User: The target is the PTS HPr component phosphorylation site from Eubacteriales.

Target sequence: MLKKTYLINLSNINDLQNFVNDLNNMVVSDVDAMVGRYTIDAKSVLGMMSICNKNITVGIHSCSSYDFQCFKNICEKYEVTE

Starting antibody Fv, numbered sequentially along each chain: VH: EVQLVESGGGLVKPGGSLKLSCTASGFTFDDYWMSWVRQTPEKRLEWVAFIDAEGDEIYYPDTVKGRFTISRDNAENTLYLQMSSLKSEDTAIYYCARALSFRITYWGLGTTLTVSS VL: DIQMTQSPSSLSASLGGRVTITCKASQDIEDDLAWYQHKPGKGPRLLIHYADSRRPGIPSRFSGSGSGRDYSFSISNLEPEDVATYYCLQYDDLSSFGAGTKLELK

Modelled complex:
Amino acid sequence: MLKKTYLINLSNINDLQNFVNDLNNMVVSDVDAMVGRYTIDAKSVLGMMSICNKNITVGIHSCSSYDFQCFKNICEKYEVTE
Amino acid sequence: EVQLVESGGGLVKPGGSLKLSCTASGFTFDDYWMSWVRQTPEKRLEWVAFIDAEGDEIYYPDTVKGRFTISRDNAENTLYLQMSSLKSEDTAIYYCARALSFRITYWGLGTTLTVSS
Amino acid sequence: DIQMTQSPSSLSASLGGRVTITCKASQDIEDDLAWYQHKPGKGPRLLIHYADSRRPGIPSRFSGSGSGRDYSFSISNLEPEDVATYYCLQYDDLSSFGAGTKLELK
């Protein structure tokens, strides 16, 4: 299965909270967040608090097309630019 | 400023080998996928390899699979393409490319490979 | 493999005019489409991604639209610097480039 990931930046706590809330509300499948060699649950506010204002890679586990589209739409809001 | 600088192009006979290098600067190299994309003499663009940020997932089209090897050295911010069993249809300008998954976000200036007897 | 059919292969237009280039995918690509400008001696430059989203620093006279399988790219108020070859790329499943469109000014 092709790995479908996005490189994002959550530049402040509000963006982080909104991202995590959107995932919990709209995405059924598990989502990993990766910084370097660390992998954390992208749906966990506590886990995600340590990575604010860093570039992170997020990836969704095996999922339906609908679930992936929701994940994609959420990630695009925070995708790194430049 | 993002910079991708390719080197190692040249003239090679059919059946020969050549290794291309690309030095990256101006961005966090190990955040991004990387790719080699070539432009043929007919002005068509073709990807020839993708490699993910960690070097764990690697992709080749059938046209080069088994002959080309992409690799990266994240400590040196360097991307490589080892090419072997070269054919005349491999003649092209080869671009180092930065990617987010399969979308190319930035391209180098290119290095030319000519495969001719 | 997803095939991209780009048209036209070349076109010629006047300064200040408008041109439109199209790409058609062999299947729905979910707006995962990019447009690049390529000038000789340089690497291609990403202009638009996600079908209609301009990259920072790209003038508004460049625009993209479309959905599903059918996508369009337009340049308005043509300037001499727009002489280039333009390519689409789908990135929904691997990557596939269109064949390119060479733009010349009269």

Reply: All structures and binding effects here are model predictions, not experimental findings.

User: Is predicted binding diminished in the heavy Leu100→Met + light Glu30→Tyr variant?

Reply: No, it is enhanced, and this becomes the parent sequence. In CDR-H3, methionine keeps leucine's contacts with target Leu7 and Glu79 and also reaches Val80. In CDR-L1, tyrosine retains the backbone hydrogen bond to target Lys72 and adds packing against Gln69. Either mutation could be responsible.

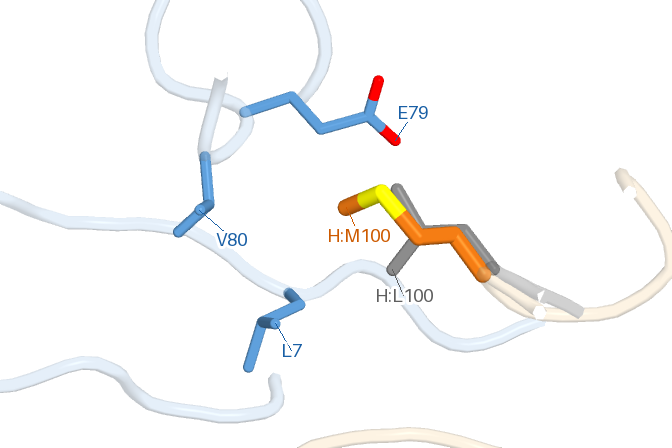
Heavy Leu100→Met beside target Leu7, Glu79 and Val80, with the old side chain gray, the new one orange and target residues blue. Dashes in these pictures mark polar contacts in a single prediction; a bond that most other predictions lack is treated as absent in the text.

User: Say we engineer in heavy Ser101→Leu. Gain, loss, or no real change?

Reply: A large predicted loss, so the parent stays. This CDR-H3 serine only grazes target Lys4 and Thr5. Leucine packs against Thr5, but the antibody shifts, and despite some new contacts, heavy Arg103 loses its salt bridge to target Glu79. The site probably lacks room for a larger side chain.

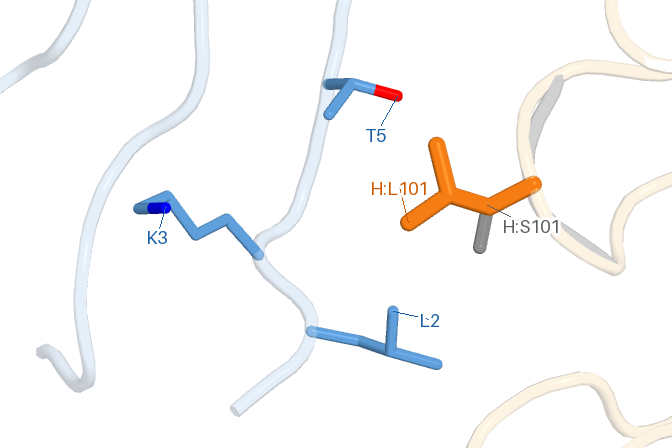
Heavy Ser101→Leu near target Leu2, Lys3 and Thr5, with the old binder laid onto the new pose.

User: If heavy Asp31→Leu is made, does binding suffer?

Reply: Yes, it is predicted to suffer badly. The CDR-H1 aspartate rests against target Leu7 and Asn55 and hydrogen-bonds to the latter. Leucine's side chain cannot form that bond, which may be why the variant has no reliable pose.

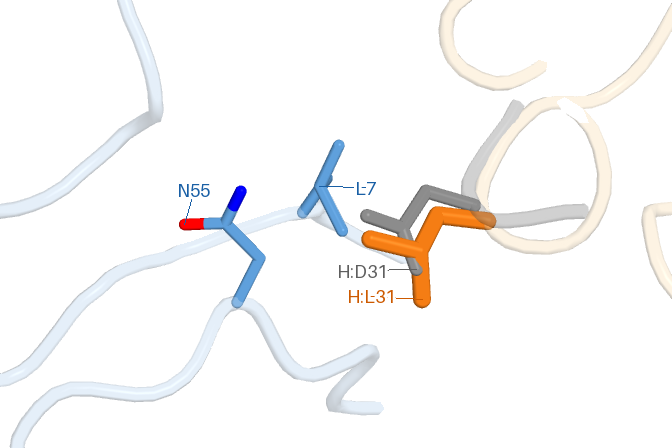
Heavy Asp31→Leu with target Leu7 and Asn55.

User: Does heavy Glu54→Gln tighten or loosen the grip?

Reply: It tightens the modelled grip and is carried forward. Glutamate in CDR-H2 hardly meets target Gly36 and Arg37, whereas glutamine lies against Gly36 and makes a backbone hydrogen bond with Arg37. Heavy Trp33 also gains a hydrogen bond to target Thr5. The neutral amide seems to fit this target loop better.

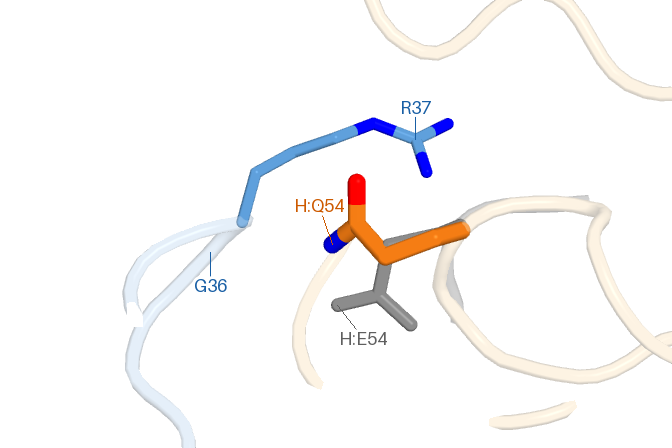
Heavy Glu54→Gln with target Gly36 and Arg37.

User: Does heavy Ala99→Leu + Met100→Leu make the antibody stick better?

Reply: Yes, predicted binding improves, and both join the parent sequence. The restored Leu100 covers target Leu7, Glu79 and Val80, and light Tyr91 gains a backbone hydrogen bond with target Lys4. Neither residue at heavy 99 has a stable target contact, so any contribution there is probably indirect, perhaps through the shape of CDR-H3.

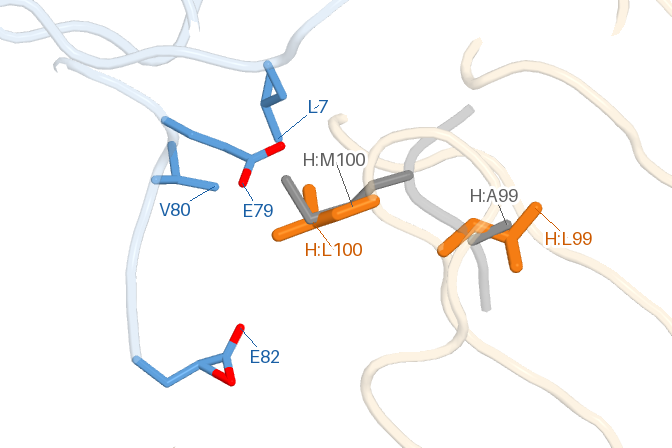
Heavy Ala99→Leu + Met100→Leu near target Leu7, Glu79, Val80 and Glu82.

User: Does heavy Ile58→Thr strengthen or weaken the complex?

Reply: Neither, by prediction, so isoleucine stays. This CDR-H2 position does not engage the target with either side chain. Hydrogen bonds appear from heavy Ser101 to the target Thr5 backbone and from heavy Tyr106 to target Glu82, without evident benefit.

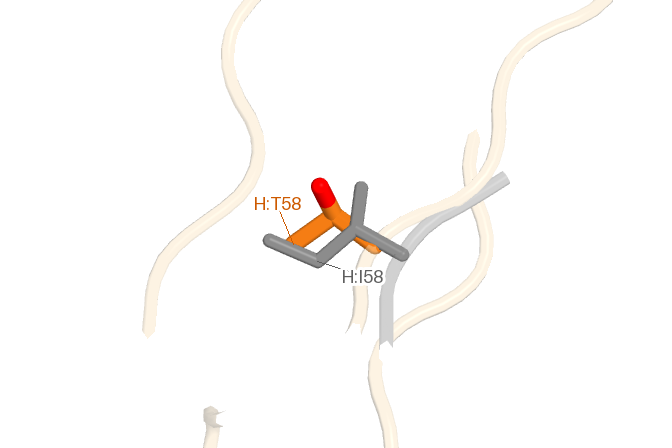
Heavy Ile58→Thr, with no target residue close enough to draw.

User: Is binding diminished with heavy Arg98→Asp + Thr105→Lys?

Reply: Yes, sharply in the prediction. Arg98 in CDR-H3 forms a salt bridge with target Glu82, which the like-charged aspartate cannot. Lys105 hydrogen-bonds to the backbone of Glu82, which threonine only brushes, but heavy Leu100 loses target Val80. The broken salt bridge is a plausible cause, though the mutations are not tested separately.

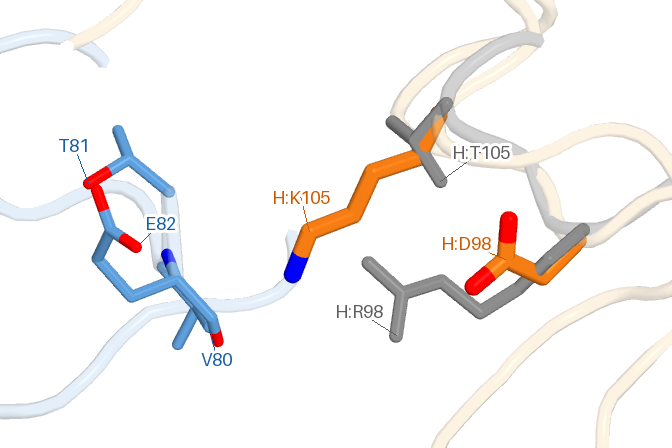
Heavy Arg98→Asp + Thr105→Lys near target Val80, Thr81 and Glu82.

User: Say we introduce light Asp92→Tyr. Gain, loss, or no real change?

Reply: A predicted gain, giving a new parent sequence. The CDR-L3 aspartate scarcely reaches target Lys4. Tyrosine packs against target Leu2, Phe68 and Lys72 and hydrogen-bonds to Gln69, so its ring and hydroxyl both appear useful. Light Asp93 also picks up target Leu2 and heavy Ser101 bonds to the target Thr5 backbone, while heavy Leu100 lets go of target Glu79.

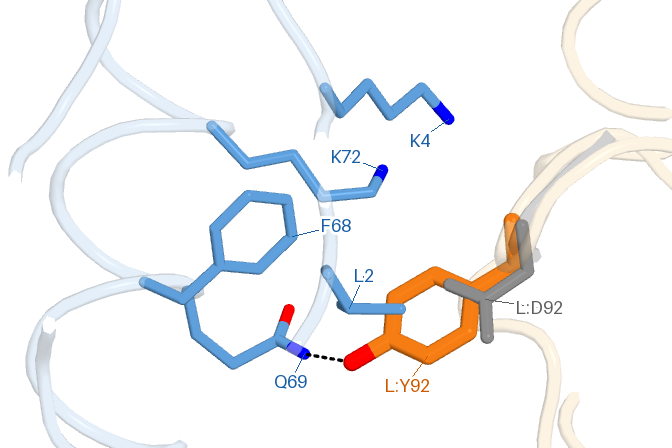
Light Asp92→Tyr with target Leu2, Lys4, Phe68, Gln69 and Lys72.

User: If heavy Gln54→Glu is made now, does binding suffer?

Reply: Yes, predicted binding falls, so glutamine stays. Glutamate still touches target Gly36 but gives up the packing and backbone hydrogen bond with Arg37, and light Tyr92 and Asp93 lose target Leu2. Heavy Asp56 already pairs with that arginine in the parent, so a second acid may be unwelcome.

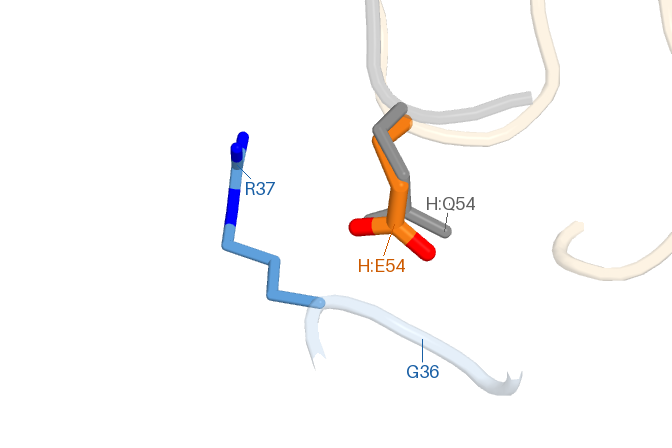
Heavy Gln54→Glu with target Gly36 and Arg37.

User: Does heavy Leu100→Arg + Tyr106→Ala tighten or loosen the grip?

Reply: It greatly loosens the predicted grip, leaving no dependable pose. Leu100 sits on target Leu7 and Val80, a nonpolar patch likely ill-suited to a charge. Tyr106 only skims target Glu82 but might support CDR-H3, so the blame cannot be assigned.

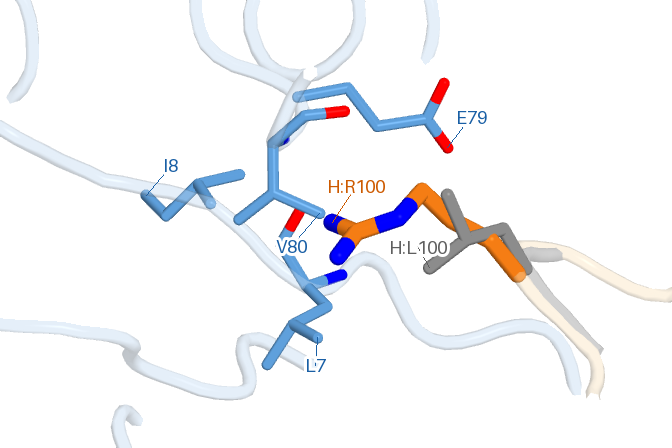
Heavy Leu100→Arg near target Leu7, Ile8, Glu79 and Val80, with the variant laid onto the earlier design's pose.

User: Does heavy Phe102→Gly make it stick better?

Reply: No, predicted binding is worse. The CDR-H3 phenylalanine packs against target Lys4, and glycine has no side chain to take its place. Other contacts form, but light Tyr92 loses its packing on target Leu2 and Lys72. The ring may help brace this region.

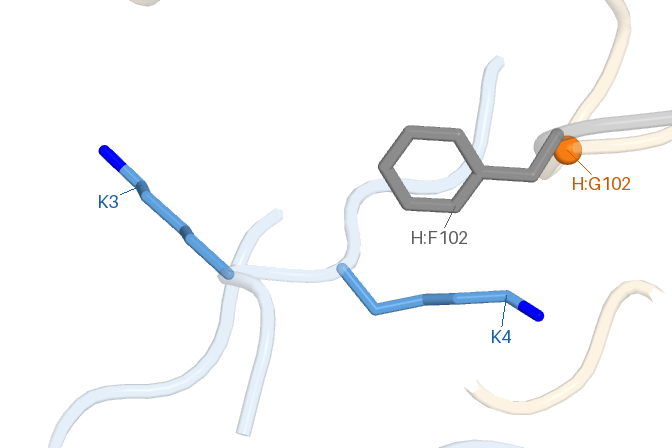
Heavy Phe102→Gly with target Lys3 and Lys4.

User: Does heavy Tyr32→Glu strengthen or weaken the complex?

Reply: It weakens the modelled complex severely, and no trustworthy pose emerges. This CDR-H1 tyrosine lies against target Leu7. Replacing its ring with a charge beside a nonpolar residue is probably costly.

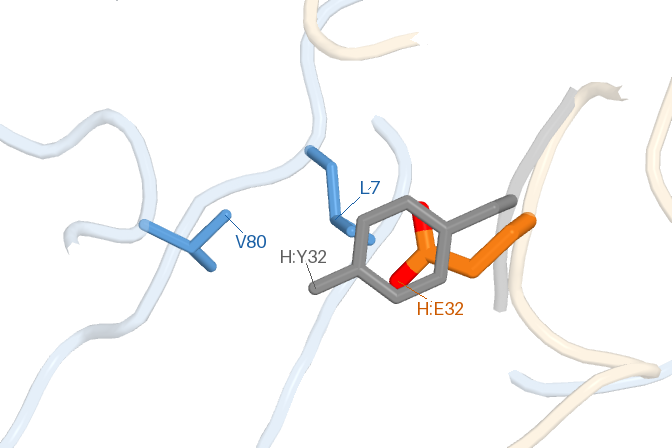
Heavy Tyr32→Glu near target Leu7 and Val80, with the variant laid onto the earlier design's pose.

User: Is binding diminished in the light Leu94→Arg variant?

Reply: No, it is predicted to be undiminished, though no better, so the parent stays. Unlike leucine, arginine at this CDR-L3 position reaches target Leu2, as do heavy Tyr59 and Phe102. Light Asp93 loses Leu2, however, and light Tyr92 trades it for target Met1. The exchanges seem to cancel.

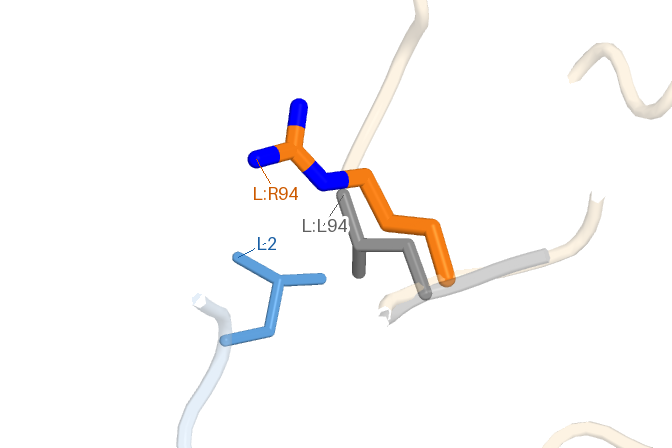
Light Leu94→Arg with target Leu2.

User: Say we combine light Asp31→Asn + Leu94→Arg. Gain, loss, or no real change?

Reply: No real change is predicted, and neither is kept. Arg94 brings the same reshuffling around target Leu2. Light position 31, in CDR-L1, has no lasting target contact as acid or amide, so its charge appears to matter little.

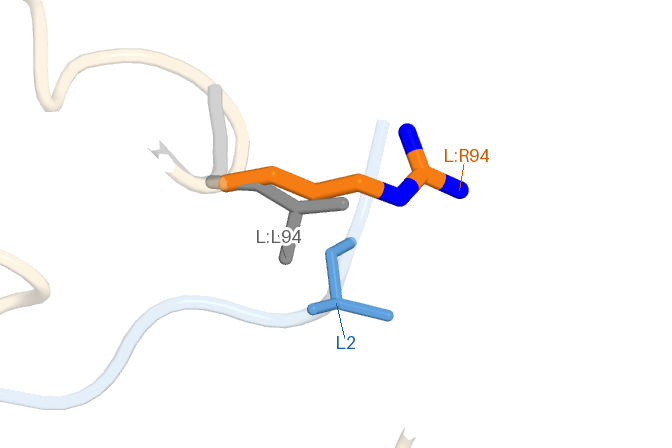
Light Leu94→Arg, from the double variant, with target Leu2.

User: If heavy Tyr59→Trp is made, does binding suffer?

Reply: Yes, it is expected to suffer. The CDR-H2 tyrosine packs against target Lys3, while tryptophan finds no stable contact. Heavy Trp33 now packs on target Thr5, but both it and heavy Ser101 lose their hydrogen bonds there, and heavy Asp31 loses packing on target Asn55. The larger ring may unsettle its surroundings.

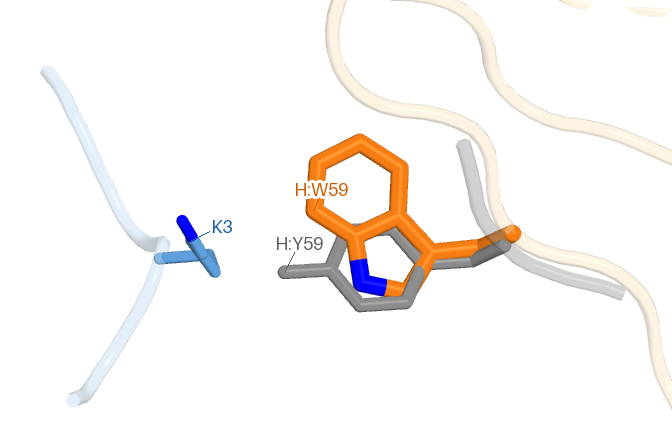
Heavy Tyr59→Trp with target Lys3.

User: Does light Tyr30→Phe tighten or loosen the grip?

Reply: Likely neither, by prediction, so tyrosine stays. Phenylalanine preserves the packing on target Gln69 and the backbone hydrogen bond to Lys72, suggesting the hydroxyl is dispensable. Heavy Ser101 loses its bond to the target Thr5 backbone at no apparent cost.

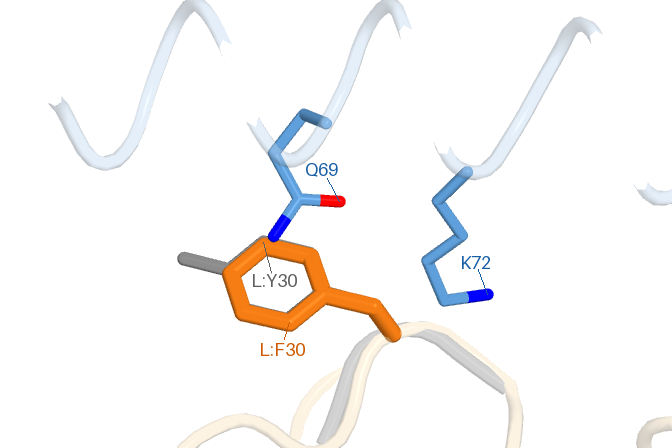
Light Tyr30→Phe with target Gln69 and Lys72.

User: Which design is best overall, and what does this target want?

Reply: The best carries heavy Glu54→Gln + Ala99→Leu and light Glu30→Tyr + Asp92→Tyr. It has a confidently modelled interface and is predicted to bind far better than the start.

Final sequence: VH: EVQLVESGGGLVKPGGSLKLSCTASGFTFDDYWMSWVRQTPEKRLEWVAFIDAQGDEIYYPDTVKGRFTISRDNAENTLYLQMSSLKSEDTAIYYCARLLSFRITYWGLGTTLTVSS VL: DIQMTQSPSSLSASLGGRVTITCKASQDIYDDLAWYQHKPGKGPRLLIHYADSRRPGIPSRFSGSGSGRDYSFSISNLEPEDVATYYCLQYYDLSSFGAGTKLELK

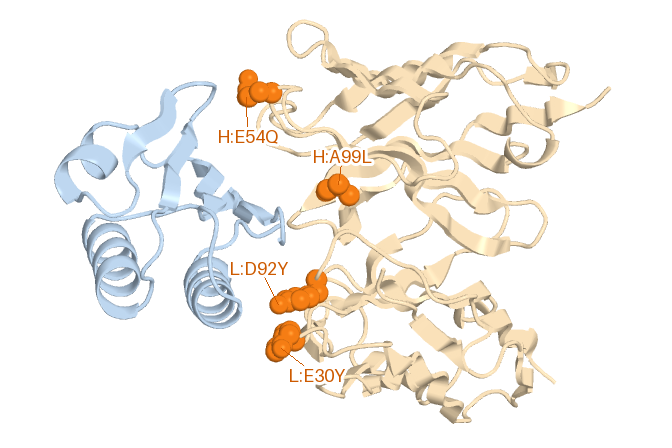
The whole final complex, with the target pale blue, the binder pale orange and side chains that differ from the start as orange spheres.

The predictions favor uncharged packing around target Leu7 and Val80, from heavy Tyr32 and leucine or methionine at heavy 100. Along the target's N-terminal stretch, they favor heavy Tyr59 on Lys3, heavy Phe102 on Lys4 and a small residue at heavy 101. At the target helix bearing Phe68, Gln69 and Lys72, they favor tyrosine at light 92 and accept tyrosine or phenylalanine at light 30.

The favored polar partners are heavy Asp31 for target Asn55, neutral heavy Gln54 for target Gly36 and Arg37, and heavy Arg98 and Arg103 for target Glu82 and Glu79, though the arginines are never tested alone. The predictions argue against charges at heavy 32 and probably 100, acids at heavy 54 and probably 98, leucine at heavy 31, extra bulk at heavy 59 or 101, and removing the ring at heavy 102.